Side-chain swaps in a nanobody against OB0413

The target is the putative metal-dependent hydrolase OB0413 from Oceanobacillus iheyensis.

Target sequence: MDVRFPIGKLQVPEKVTIEDIHEWLKQIETYTNRLGETVNSLNDEELSKTYREGSWDIRQLVHHIADSQLNMYQRLKLALTDESPTVPAFDQEKWAIQPDTNLPVETSIKMLEGINERIVSLGYRLTEEQLDQSFVHQINGEISVASKVAKLAWHEEHHLAHIKIALSNNSGS

Starting nanobody (VHH), numbered sequentially along the chain: QLQLQESGPGLVKPSETLSLTCTVSGGSISSGTYYWSWIRQPPGKGLEWIGHIYYRGSTYYNPSLENRVTISVDTSKNQFSLKLSSVTAADTAVYYCAREGYSTPRGYSFDYRGQGTLVTVSS

All structures and binding effects here are computed estimates that would need confirming by experiment.

Trial 1. When Y102D is modeled, the complex with the target is greatly destabilized. In the parent sequence, meaning the best design so far, Tyr102 of the binder's CDR3 loop hydrogen bonds to target Gln27 and rests against Gln27, Arg34 and Glu157. With aspartate there, no reliable binding arrangement emerges. Aspartate lacks the reach and broad face of the ring and would bring a negative charge near Glu157, either of which could explain the loss. Tyr102 stays.

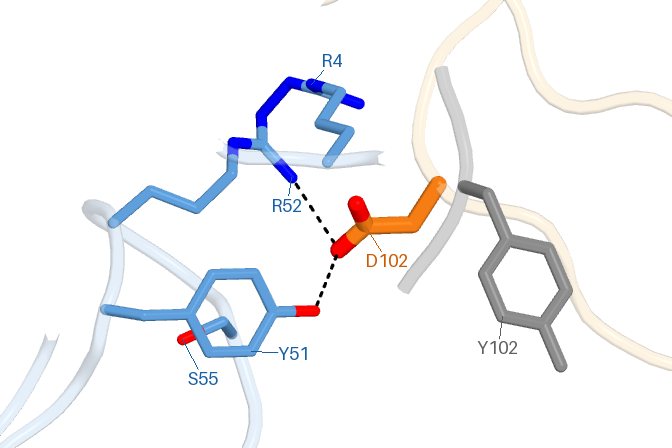
Y102D, with the old binder laid onto the new pose, showing the old side chain in gray, the new one in orange and target Arg4, Tyr51, Arg52 and Ser55 in blue. The close-ups each come from a single predicted structure, whose polar contacts are dashed; the text counts only contacts that most of the models share.

Trial 2. As a result of Y108M, predicted affinity toward the target probably falls. Binder Tyr108, also in CDR3, lies against target Lys26 and hydrogen bonds to the backbone of Glu23 and Gln27. Methionine finds no lasting contact, and the nanobody shifts. Binder Tyr60 gains hydrogen bonds to target Glu19 and His22, binder Thr33 leaves target Glu37 for Asn33, and binder Tyr35 loses its hydrogen bond to the backbone of target Lys26. A flexible chain may seat the loop less well than a flat ring. The swap is dropped.

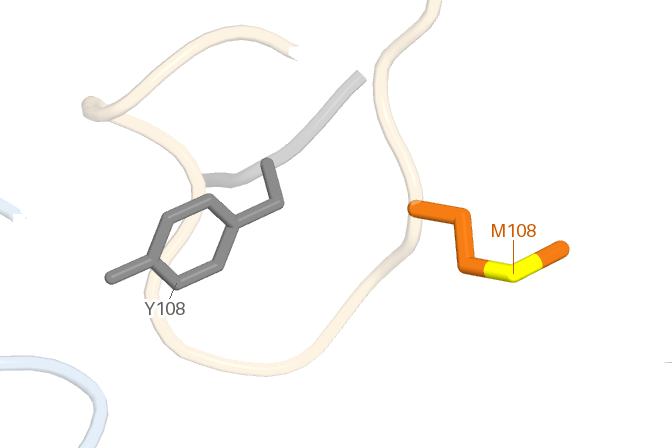
Y108M, with the old binder laid onto the new pose and no target residue near enough to draw.

Trial 3. The Y108P substitution sharply reduces predicted affinity for the target. The variant has no dependable docked position, so no new contacts can be read from it. Proline cannot reproduce the tyrosine's hydrogen bonds to the target helix, and it restricts the backbone, which may bend CDR3 out of shape. The parent sequence is unchanged.

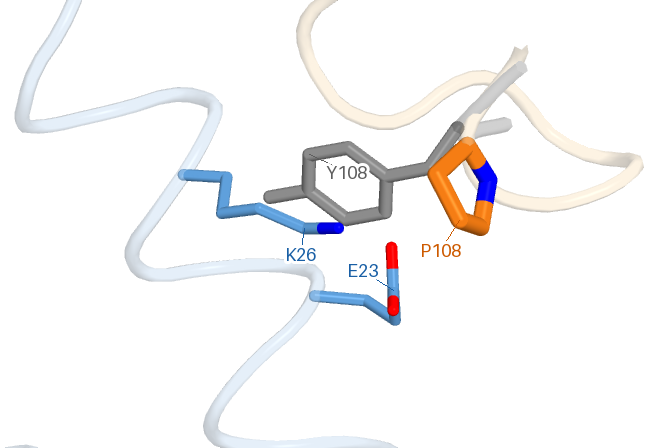
Y108P, with the old binder laid onto the new pose, beside target Glu23 and Lys26.

Trial 4. The Y108W variant is predicted to bind the target more tightly than the parent sequence. Tryptophan gives up the tyrosine's hydrogen bonds to the target backbone but lies across both Lys26 and Gln27, and binder Glu100 gains a salt bridge to target Lys26. Long polar side chains such as lysine and glutamine have hydrocarbon stems that a ring can cover, and that broader cover, together with the new charge pair, appears to outweigh the lost bonds. Y108W is carried forward.

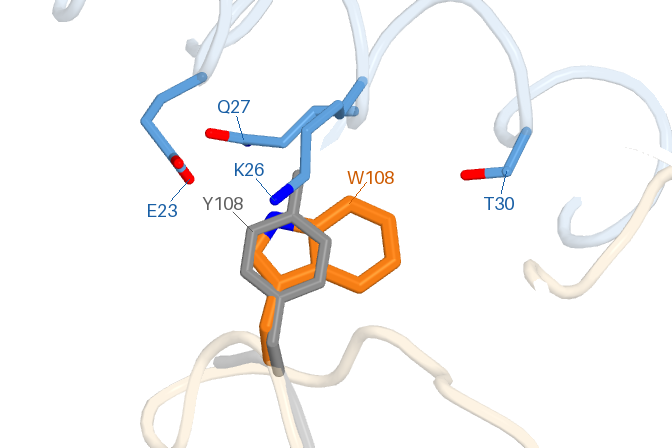
Y108W with target Glu23, Lys26, Gln27 and Thr30.

Trial 5. The swap is T33G, and the binder's predicted hold on the target becomes much looser. In CDR1, Thr33 hydrogen bonds to target Glu37 and nestles against Arg34 and Glu37. The glycine variant cannot be placed on the target with any certainty. Removing the side chain takes away the hydroxyl and makes the loop more flexible, and both plausibly contribute. The swap is not kept.

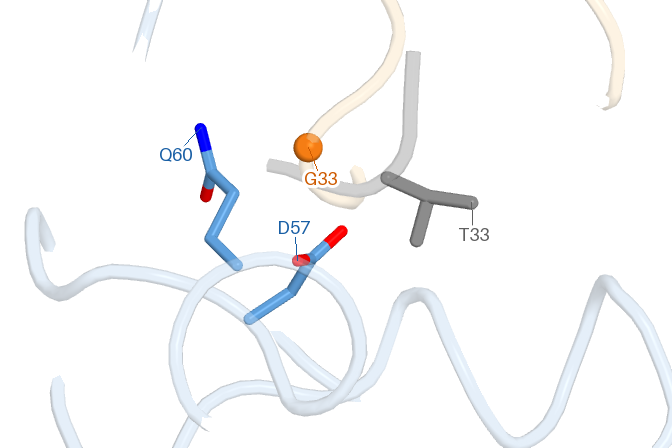
T33G, with the old binder laid onto the new pose, beside target Asp57 and Gln60.

Trial 6. When T33D is modeled, the complex is strongly destabilized. Again there is no trustworthy arrangement to inspect. The threonine hydroxyl can donate a hydrogen bond to target Glu37, whereas a charged aspartate cannot and would probably repel it. The nearby positive charge of target Arg34 does not seem to compensate. The parent sequence stands.

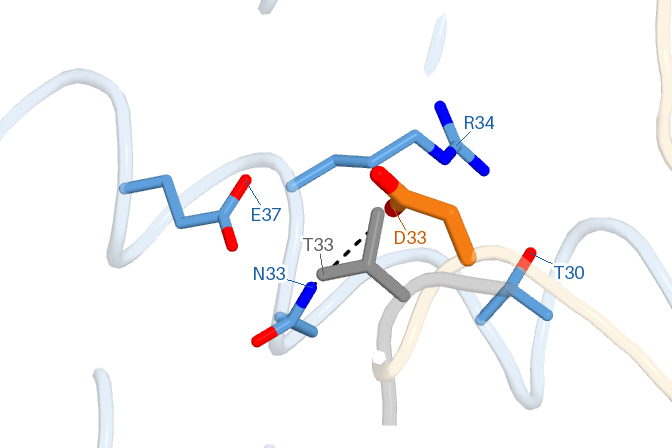
T33D with target Thr30, Asn33, Arg34 and Glu37.

Trial 7. As a result of T33Y, much of the predicted affinity is lost. No well-defined complex takes the place of the one in which threonine meets target Arg34 and Glu37. Tyrosine does have a hydroxyl, but it sits at the far end of a large ring, likely too far out to serve the same partner without crowding the helix. This swap is also set aside.

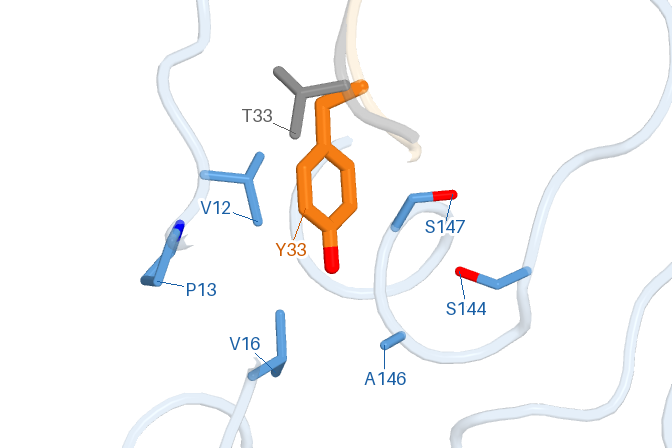
T33Y, with the old binder laid onto the new pose, beside target Val12, Pro13, Val16, Ser144, Ala146 and Ser147.

Trial 8. The T33S substitution enhances predicted affinity for the target. Serine preserves the hydrogen bond to target Glu37 while shedding the threonine's packing against Arg34 and Glu37. This suggests that the useful feature is a hydroxyl close to the backbone and that the methyl group is dispensable. The contacts alone do not explain why losing it helps. T33S joins Y108W in the parent sequence.

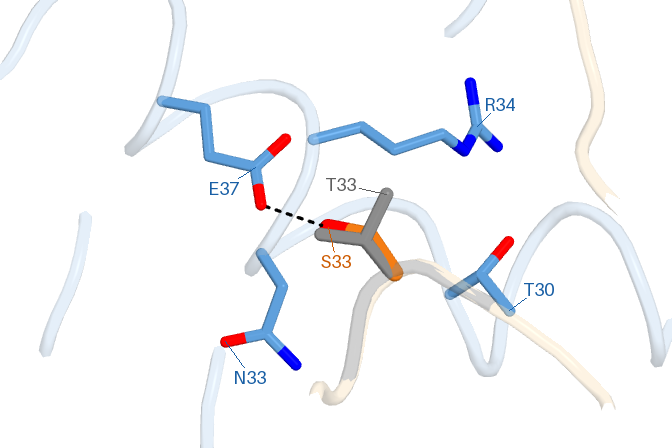
T33S with target Thr30, Asn33, Arg34 and Glu37.

Trial 9. The S33N variant is predicted to bind far less tightly than the parent sequence. The new asparagine still hydrogen bonds to target Glu37, adds bonds to the target's own Asn33 and to the backbone of Arg34, and leans on Arg34. Elsewhere, binder Tyr102 loses its packing against target Arg34, binder Trp108 trades target Gln27 for Thr30, and binder Tyr60 gains a hydrogen bond to target His22. The larger amide may win its local bonds at the expense of CDR3, though the size of the drop is not obvious from these changes. Extra hydrogen bonds need not make a better interface, and Ser33 stays.

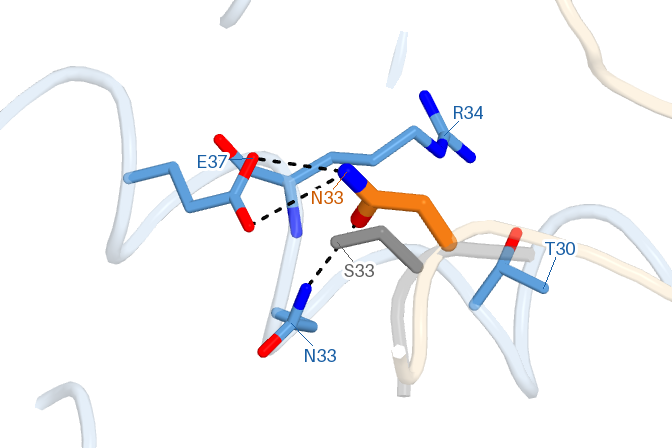
S33N with target Thr30, Asn33, Arg34 and Glu37.

Trial 10. The swap is Y35F, and the modeled hold on the target is looser. In CDR1, either ring sits against target Lys26, Glu29 and Thr30, but only tyrosine can hydrogen bond to Glu29. New hydrogen bonds from binder Tyr54 to target Asn33 and from binder Tyr60 to target His22 do not make up the difference. Because the swap removes only the hydroxyl, it points fairly directly to the value of the bond to Glu29. Tyr35 is retained.

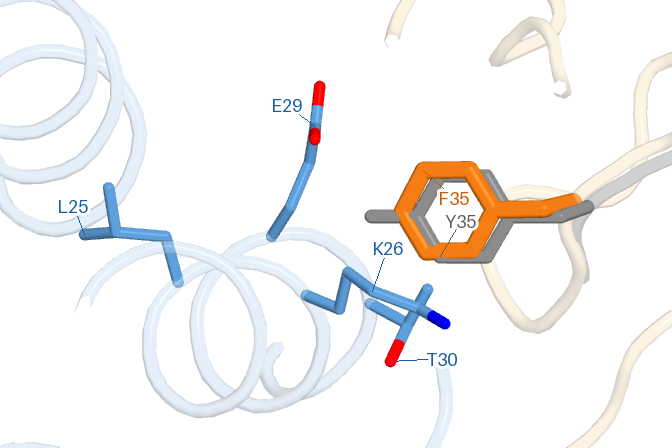
Y35F with target Leu25, Lys26, Glu29 and Thr30.

Trial 11. When Y54K is modeled, the complex is severely destabilized. Binder Tyr54, in CDR2, presses against target Glu29 and hydrogen bonds to its backbone. Lysine could in principle pair with a glutamate, yet this variant settles into no convincing position. The site seems to depend on the shape of the ring and the placement of its hydroxyl, which an opposite charge does not replace. Tyr54 remains.

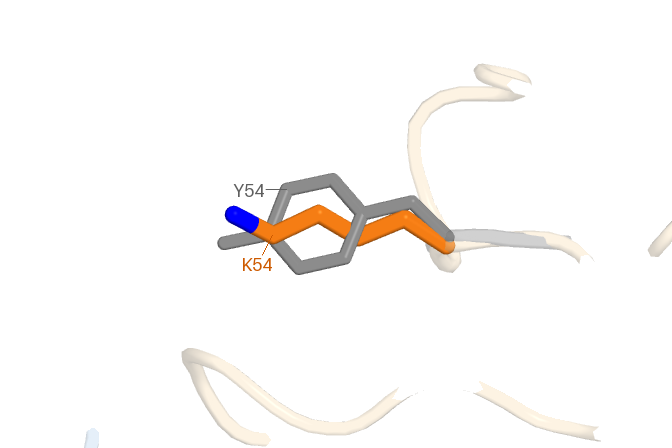
Y54K, with the old binder laid onto the new pose and no target residue near enough to draw.

Trial 12. As a result of T104F, predicted affinity toward the target is gained. This CDR3 position touches Ile7, in a loop of the target, both before and after the swap. The partner is the same, so the benefit probably lies in the quality of the contact: phenylalanine offers the nonpolar isoleucine a larger and more hydrophobic surface than threonine does. T104F enters the parent sequence.

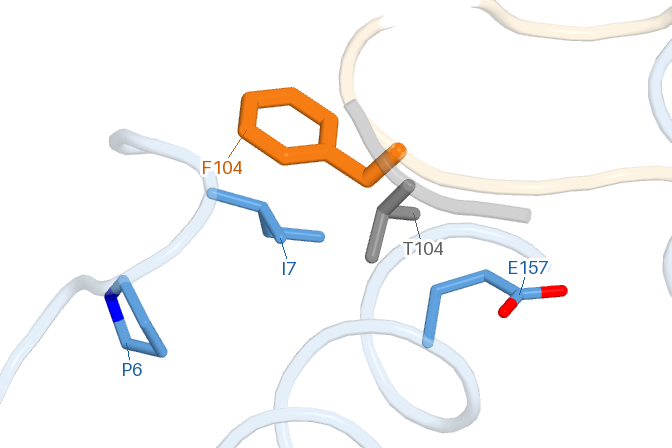
T104F with target Pro6, Ile7 and Glu157.

Trial 13. The W108Q substitution reduces predicted affinity for the target. Where tryptophan covers target Lys26 and Gln27, glutamine makes no persistent contact. Binder Glu100 loses its salt bridge to Lys26, and binder Tyr102 loses its hydrogen bond and packing with Gln27. Contacts that appear elsewhere, from the binder's Gly32 backbone, Arg56 and Tyr60 to target Asn33, Glu117 and Lys26 respectively, do not offset this. The large ring may therefore help position its CDR3 neighbors as well as making contacts of its own. Trp108 stays.

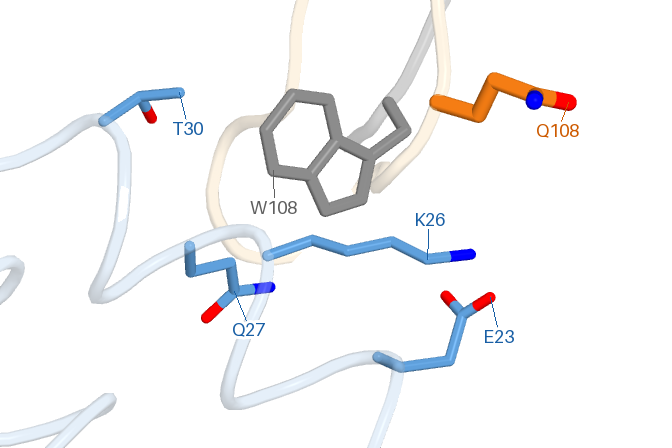
W108Q with target Glu23, Lys26, Gln27 and Thr30.

Trial 14. The S58R variant is predicted to bind more tightly than the parent sequence. In that parent, Ser58 of CDR2 only grazes target Glu29. Arginine forms a salt bridge with Glu29 and extends to lie against target Tyr124. Its length and charge both appear to suit the site, and unlike lysine at position 54, it brings a positive charge without sacrificing an aromatic contact. S58R is kept.

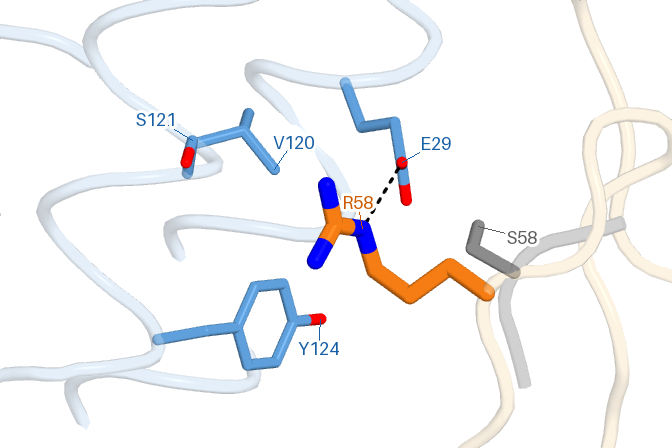
S58R with target Glu29, Val120, Ser121 and Tyr124.

The best design overall carries T33S/S58R/T104F/Y108W. It is predicted to bind far better than the starting nanobody, and its interface is modeled with confidence.

Final sequence: QLQLQESGPGLVKPSETLSLTCTVSGGSISSGSYYWSWIRQPPGKGLEWIGHIYYRGRTYYNPSLENRVTISVDTSKNQFSLKLSSVTAADTAVYYCAREGYSFPRGWSFDYRGQGTLVTVSS

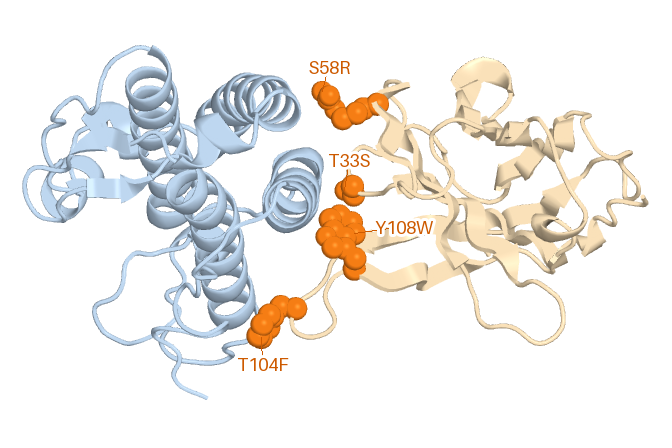
The whole final complex, with the target in pale blue, the binder in pale orange and the side chains that differ from the start as orange spheres.

The predictions favor a binder that lays aromatic side chains along the target's helical surface from His22 to Glu37, with hydroxyls placed to meet its polar groups. Binder Tyr35 and Tyr54 engage target Glu29, binder Tyr102 spans target Gln27, Arg34 and Glu157, and a tryptophan at 108 covers target Lys26, Gln27 and Thr30. Around these, the preferred choices are a small hydroxyl, ideally serine, at 33 for target Glu37, a long positive side chain at 58 for target Glu29 and Tyr124, and a hydrophobic ring at 104 for target Ile7. Binder His52 and Glu100 also meet target Lys26, Arg56 pairs with target Glu117 and Tyr60 contacts target His22, although no swap tests these positions.

The predictions disfavor trading the rings at 54, 102 or 108 for the nonaromatic residues tried there, removing the hydroxyl at 35, and putting glycine, an acid or a larger side chain at 33.